Scientist: The target is a nucleoid DNA-binding protein from Actinomycetes, or possibly one domain of it: MSRSSGQAMETGTSRRINKREFISRAARRSGLSIKTMSQAHQALMGELIDSVAGGDVVVLNGFGRFYRQDHKGHKVRFGKESVSDYSVLKFSASRSVNRSLDACHGVLDGITETRREFAVV

The starting design is a 67-residue minibinder: MSDTEIEWLNLFRLALKAQAARKRRRAKEENGDGSISEETKKEIRSLLKSAEQFAKAYRKALEEKKQ

In silico complex, binder last:
């Protein structure tokens, strides 16, 4: 099983893909340079974060929505420190994305277990 | 290319253009006289060049989808 240079394998078949490798794959998929894709990634993530921090819900049809979830702080009973208010970025996938994830359970007619093995290297 | 992937090309294009516009506004505010340094002009041109590459990829994907 070959990989892009520099990517360390996790145990078993599961692995983590860092930002650099992810951007490289996206560039290859689109036929655009890594420089162009990296610049676009930074711009899009900045817009996403700024919008959500401003209280907007960012809806990407066919993918999902991003929103801010706020949590109220409170005082810790025995300490001098308190838990301050904080916010987290949340994502809710669309139905079409979730159905795509489930499709691996509904194998199409004519597809066998042999085909799902590493025959495609 | 899926409809979702096509839409991502357009989102990247729009994000790059928005960032270029924001950078232009901030640069004018910082200089007081409304001018923009050559270094900042280069950065803005780079963002817009990348946006144009996404625009071309987006149009190509739309044309292939219509066929």
């Amino acid at each position: 099983m070959s990989r892009s240079s520099g990517q360390a394998m996790e145990t078993g078949t599961s692995r983590r893909i860092n930002k650099r490798e992810f951007i490289s794959r996206a560039a290859r998929r689109s036929g655009l340079s890594i420089k162009t894709m990296s610049q676009a990634h930074q711009a899009l993530m900045g817009e996403l974060i700024d919008s959500v921090a401003g209280g907007d819900v960012v809806v990407l049809n066919g993918f999902g929505r991003f929103y801010r979830q706020d949590h109220k702080g409170h005082k810790v009973r025995f300490g001098k420190e308190s838990v301050s208010d904080y916010s987290v970025l949340k994502f809710s996938a669309s139905r079409s994305v979730n159905r795509s994830l489930d499709a691996c359970h509904g194998v199409l007619d004519g597809i066998t277990e042999t085909r799902r093995e590493f025959a495609v290297v | 290319m899926s409809d979702t992937e096509i839409e991502w090309l357009n989102l990247f294009r729009l994000a790059l253009k928005a960032q270029a516009a924001r950078k232009r506004r901030r640069a004018k505010e910082e200089n007081g006289d409304g001018s923009i340094s050559e270094e900042t002009k280069k950065e803005i041109r780079s963002l817009l060049k990348s946006a144009e590459q996404f625009a071309k990829a987006y149009r190509k994907a739309l044309e292939e989808k219509k066929q």

Where do they meet?

Colleague: Mostly along a target helix bearing T36, Q39, A40, A43, L44 and E47, with R29, L32, L60 and F63 nearby. The binder's first helix lays W8, L11, F12, A15 and L16 on this surface, flanked by salt bridges from E5 and R22. Its second helix contributes S46, S50, Q53 and F54. All the structures and binding outcomes we discuss are computed predictions, not measurements.

Scientist: With that as the parent sequence, what happens to binding when the binder carries L11V?

Colleague: It probably deteriorates. The leucine rests against target L60, whereas the shorter valine only grazes L44 and L60, suggesting that this position needs reach.

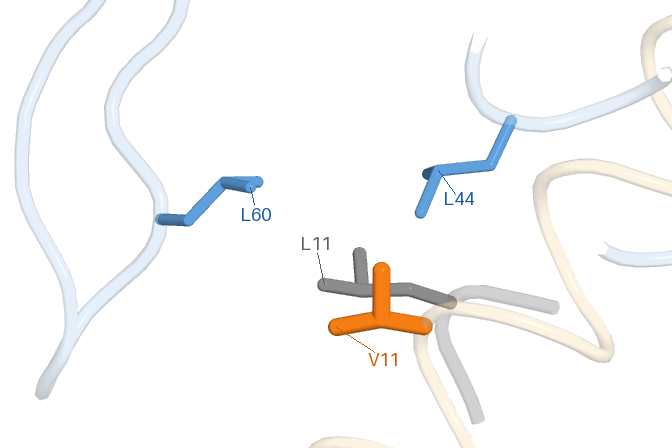
Binder mutation L11V beside target L44 and L60, with the old side chain gray, the new one orange and target residues blue. Throughout, dashed lines are the polar contacts of just the one model drawn; the description keeps to bonds found in a majority of the models.

Scientist: How would you describe the impact of R22N?

Colleague: Negative, most likely. The arginine forms a salt bridge with target E47, which a short, neutral asparagine cannot reproduce. That may explain the loss, though the variant has no reliably predicted binding position.

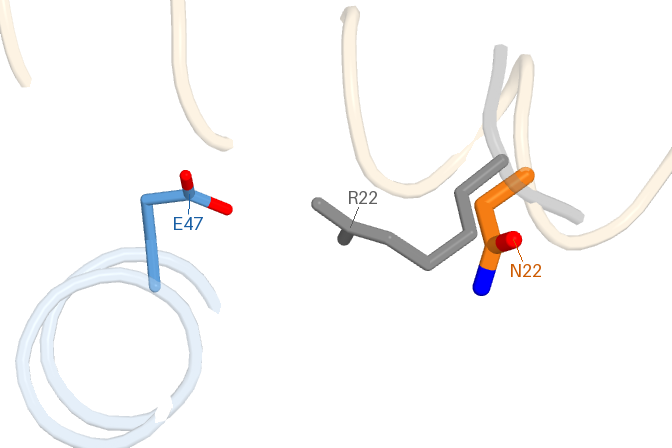
Binder mutation R22N beside target E47.

Scientist: Would you estimate that S50V improves, impairs or maintains binding?

Colleague: It likely impairs it severely. This second-helix serine hydrogen-bonds to target Q39. The variant's placement is uncertain, but valine has no hydroxyl for that bond and may crowd the site.

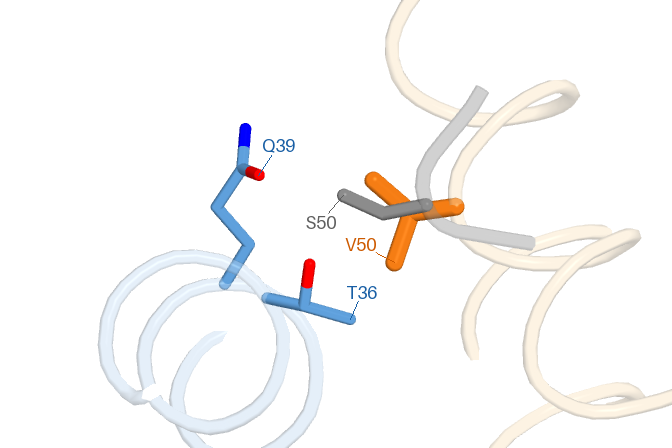
Binder mutation S50V beside target T36 and Q39.

Scientist: What happens with E5D?

Colleague: Binding probably stays level. Aspartate is shorter than glutamate but still forms the salt bridge to target R29, so either length seems to serve. The parent sequence stays as it is.

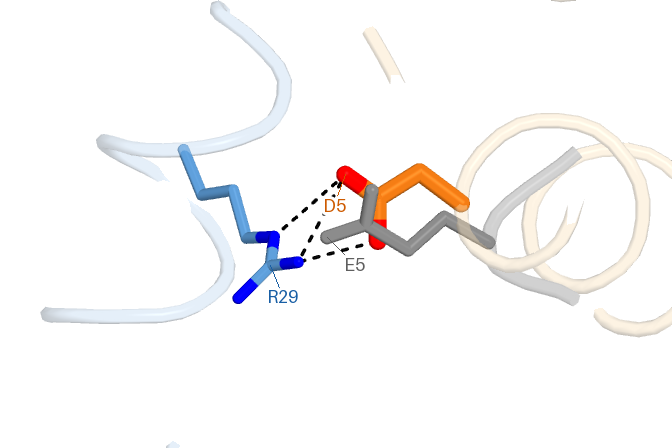
Binder mutation E5D beside target R29.

Scientist: What is the impact of L16R/F54V?

Colleague: Strongly negative, most likely. Binder L16 lies against target Q39, A40 and A43, while binder F54 covers target L32, T36, M37 and A40. This step puts a charge on a largely nonpolar patch and shrinks a hydrophobic side chain. No dependable complex emerges, and either mutation could be responsible.

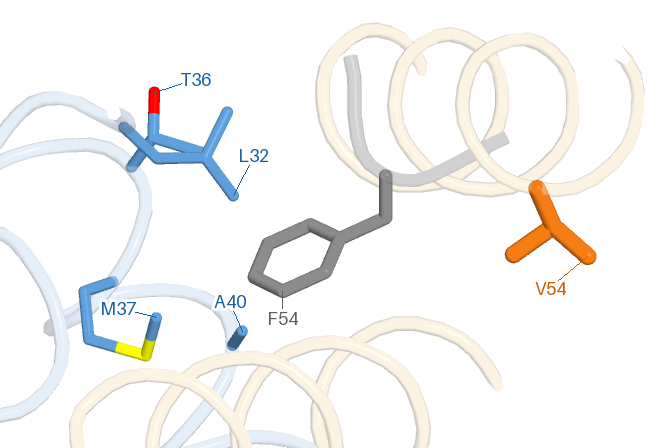
Binder mutation F54V, overlaid on the parent's pose, beside target L32, T36, M37 and A40.

Scientist: What is your estimate for S46L/Q53F?

Colleague: It likely impairs binding greatly. Binder S46 and Q53 hydrogen-bond to target Q39 and T36, respectively, and neither new side chain can do that. The arrangement becomes uncertain, so lost polar pairing is only a plausible explanation, and the two effects can't be separated.

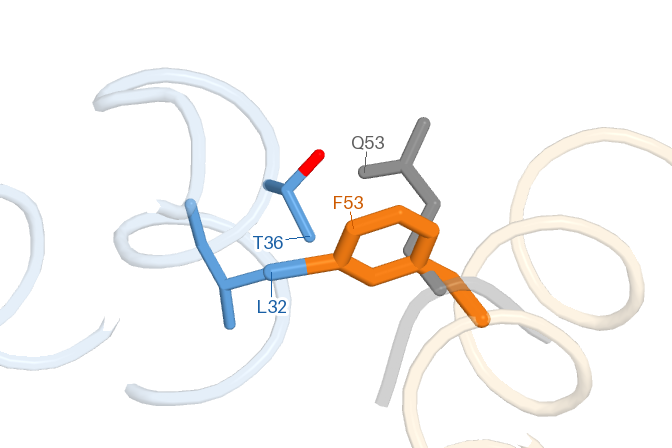
Binder mutation Q53F beside target L32 and T36.

Scientist: What happens when the binder carries L16T?

Colleague: Binding probably deteriorates sharply, and the binder cannot be placed with confidence. Threonine is smaller, more polar and less suited to a helix, so it presumably covers target Q39, A40 and A43 less well than leucine.

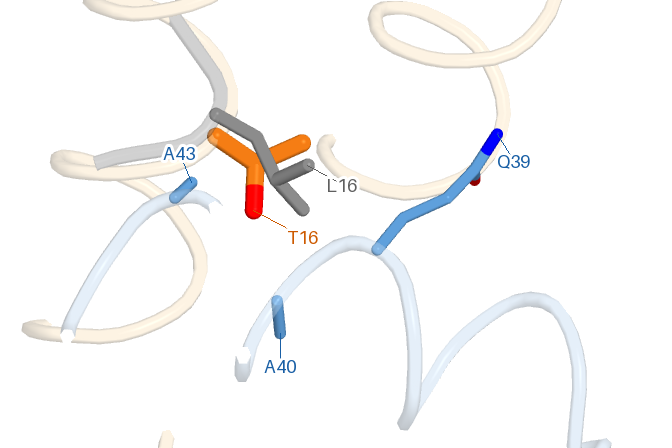
Binder mutation L16T beside target Q39, A40 and A43.

Scientist: How would you describe the effect of F54N?

Colleague: Very negative, most likely. The ring that sits against target L32, T36, M37 and A40 gives way to a small polar amide. The new contacts are unclear, but I infer that this patch prefers a nonpolar partner.

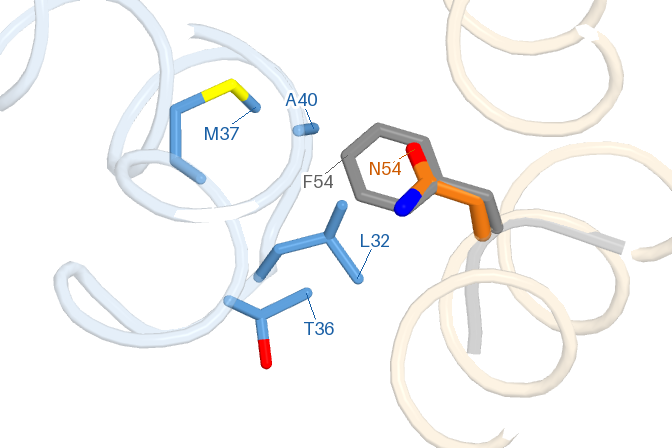
Binder mutation F54N beside target L32, T36, M37 and A40.

Scientist: Does A15Y improve, impair or maintain binding?

Colleague: It likely impairs it badly. The alanine's methyl group nestles against target A43 and L44 in the middle of the interface. Tyrosine may simply not fit, although there is no trustworthy structure to show a clash.

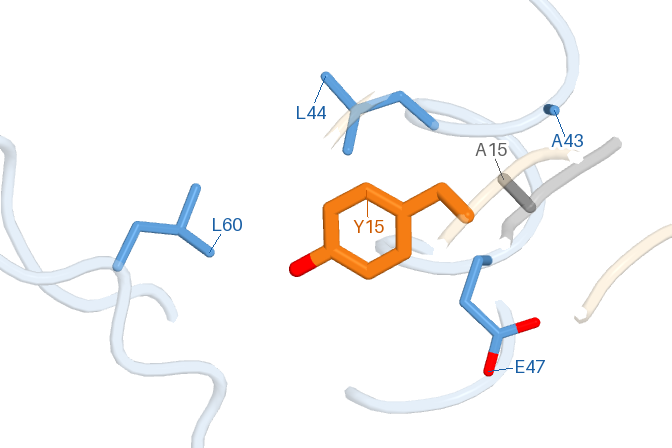
Binder mutation A15Y beside target A43, L44, E47 and L60.

Scientist: What happens to binding with F54I?

Colleague: It probably improves. Isoleucine keeps the contacts with target L32 and T36 and gives up those with M37 and A40, so contacts alone don't explain the gain. Perhaps a compact hydrophobic side chain seats more comfortably than the ring. F54I joins the parent sequence.

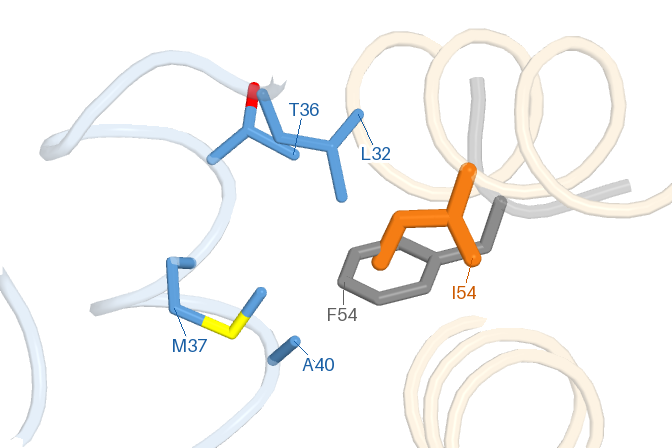
Binder mutation F54I beside target L32, T36, M37 and A40.

Scientist: On that parent, what is the impact of A15G?

Colleague: Heavily negative, most likely, with no convincing bound arrangement. Glycine removes the methyl that meets target A43 and L44, and it tends to loosen helices. Taken with the tyrosine result, this suggests the site needs a small side chain to fill it.

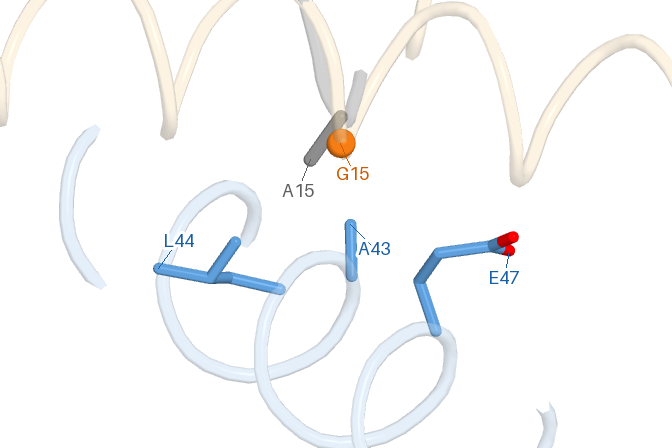
Binder mutation A15G beside target A43, L44 and E47.

Scientist: What would you estimate for L11I?

Colleague: It likely impairs binding substantially. Isoleucine is the same size as leucine, yet it trades firm contact with target L60 for a glancing touch on L44 and L60. Like valine, it branches close to the backbone, which may put its bulk in an unhelpful place.

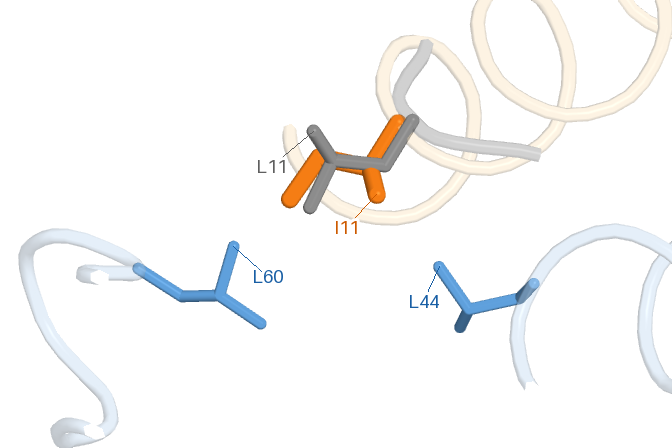
Binder mutation L11I beside target L44 and L60.

Scientist: What happens when the binder carries E5V?

Colleague: Binding probably deteriorates. The salt bridge to target R29 disappears, and valine finds no lasting contact in its place. Since aspartate is tolerated, the negative charge appears to be what matters.

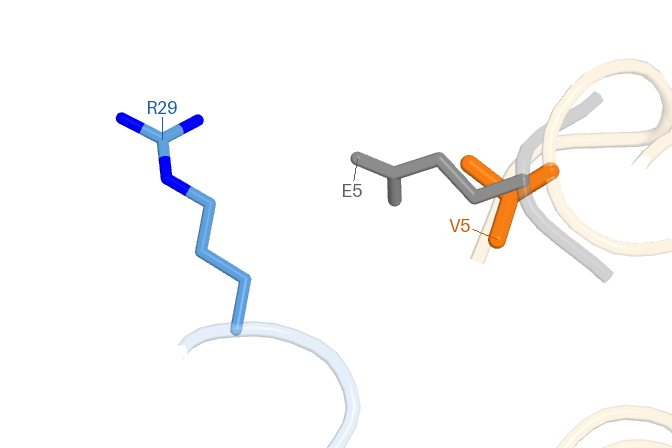
Binder mutation E5V beside target R29.

Scientist: How would you describe the impact of E5Q/S50V?

Colleague: Strongly negative, most likely, and the binding position is unresolved. Glutamine removes the charge facing target R29, while valine replaces a serine that, in this parent, touches target T36 and hydrogen-bonds to Q39. S50V alone fares very poorly on the starting design, so it could suffice here; the share of E5Q is unknown.

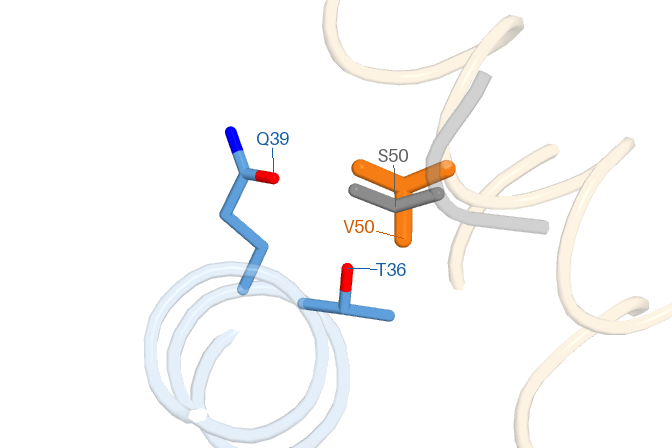
Binder mutation S50V beside target T36 and Q39.

Scientist: Would E5D/L11F improve, impair or maintain binding?

Colleague: It likely improves it. Binder D5 keeps the salt bridge to target R29 and also rests against that residue, while F11 reaches target N61 as well as L60. Farther along the helix, binder A18 meets target E47, and binder Q19 gains contact with target G46 and a hydrogen bond to E47, though binder S50 leaves target T36. The earlier neutral result for E5D points toward the aromatic ring, but L11F isn't seen alone, so the credit goes to the pair. Both join F54I in the parent sequence.

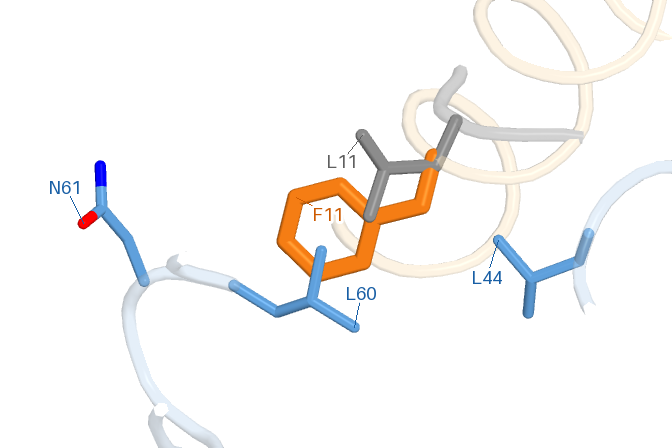
Binder mutation L11F beside target L44, L60 and N61.

Scientist: What happens when that parent carries L9M?

Colleague: Binding probably deteriorates a great deal. This first-helix leucine only brushes target S30 and L32, and methionine makes no persistent contact, which hardly explains so large a drop. Elsewhere, binder Q19 loses its contact with target G46 and its hydrogen bonds to E47 and D50, while binder S50 regains target T36. The whole binder may be shifting.

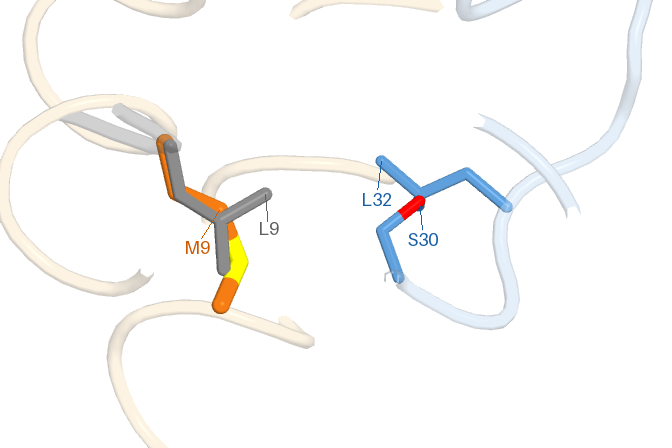
Binder mutation L9M beside target S30 and L32.

Scientist: What is the effect of S2A/I54L?

Colleague: Very negative, most likely. In the binder's opening loop, position 2 loses a faint contact with target R29. At 54, leucine holds target L32 but lets go of T36. Binder M1 also leaves target S30, and binder Q19 loses target G46 and its hydrogen bond to E47. Branching at 54 may matter, but this step doesn't isolate it.

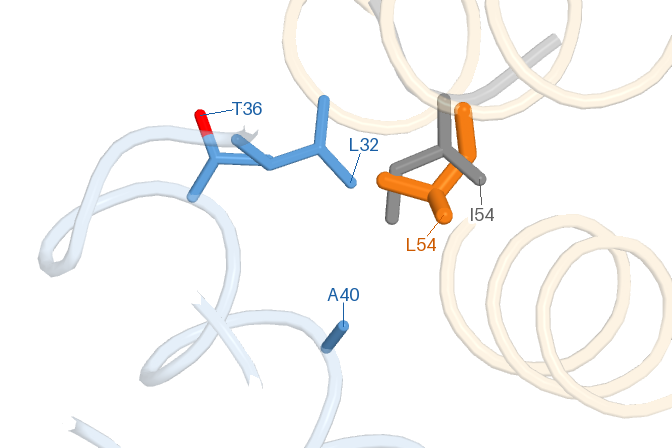
Binder mutation I54L beside target L32, T36 and A40.

Scientist: What is your estimate for F11I/F12L?

Colleague: It likely impairs binding. Where F11 lies against target L60 and N61, isoleucine only skims L44 and L60. Leucine at 12 retains target M37, A40 and L44, but binder Q19 loses its hold on target G46 and E47. This fits the earlier result for isoleucine at 11, though F12L may contribute.

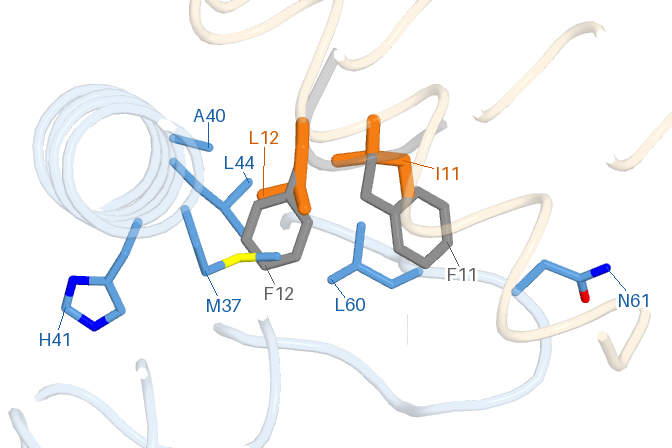
Binder mutations F11I/F12L beside target M37, A40, H41, L44, L60 and N61.

Scientist: What happens with F12L/Q53E?

Colleague: Binding probably deteriorates steeply. The local contacts don't show why: binder L12 still meets target M37, A40 and L44, and E53 still hydrogen-bonds to target T36. Binder R22 gains a salt bridge to target D50 but no longer lies against E47, and binder Q19 loses its hydrogen bond to target D50. The smaller side chain, the added charge or both could be at fault.

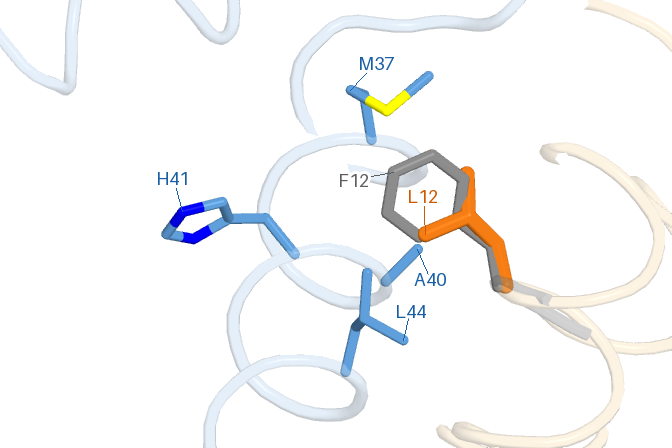
Binder mutation F12L beside target M37, A40, H41 and L44.

Scientist: Which design comes out best overall?

Colleague: The one carrying E5D/L11F/F54I, which has a confidently modelled interface and is predicted to bind far better than the start: MSDTDIEWLNFFRLALKAQAARKRRRAKEENGDGSISEETKKEIRSLLKSAEQIAKAYRKALEEKKQ

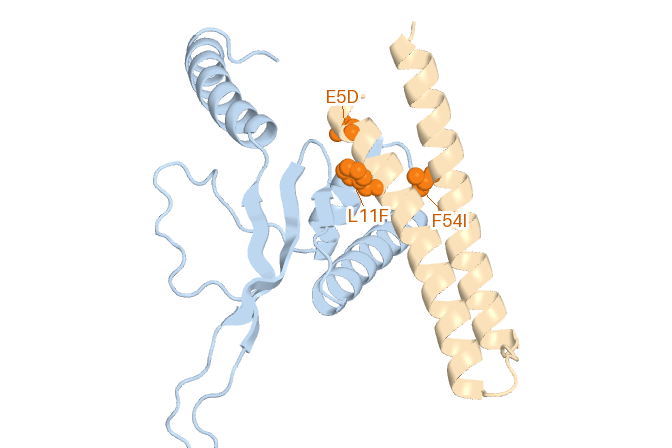
The whole final complex, with the target pale blue, the binder pale orange and the side chains of E5D/L11F/F54I as orange spheres.

Scientist: So what does this target want from a binder?

Colleague: The predictions favor a closely fitted hydrophobic face on the first helix: phenylalanine at 11 against target L60 and N61, alanine at 15 against A43 and L44, and leucine at 16 over Q39, A40 and A43. Binder W8 and F12 complete that face, although W8 is never varied and F12 never alone. On the second helix, they favor isoleucine at 54 against target L32 and T36.

Around that core, they favor polar partners: an acidic side chain at 5 for target R29, arginine at 22 for E47, and serine at 50 for Q39. Binder Q19, S46 and Q53 add modelled hydrogen bonds, and L9 is worth keeping despite its slight contact.

They weigh against valine or isoleucine at 11, glycine or a bulky ring at 15, polar replacements at 16 or 54, and removing the charges or hydrogen bonds around the core. Shape seems to count alongside hydrophobicity, since even exchanging leucine for isoleucine can carry a large predicted cost.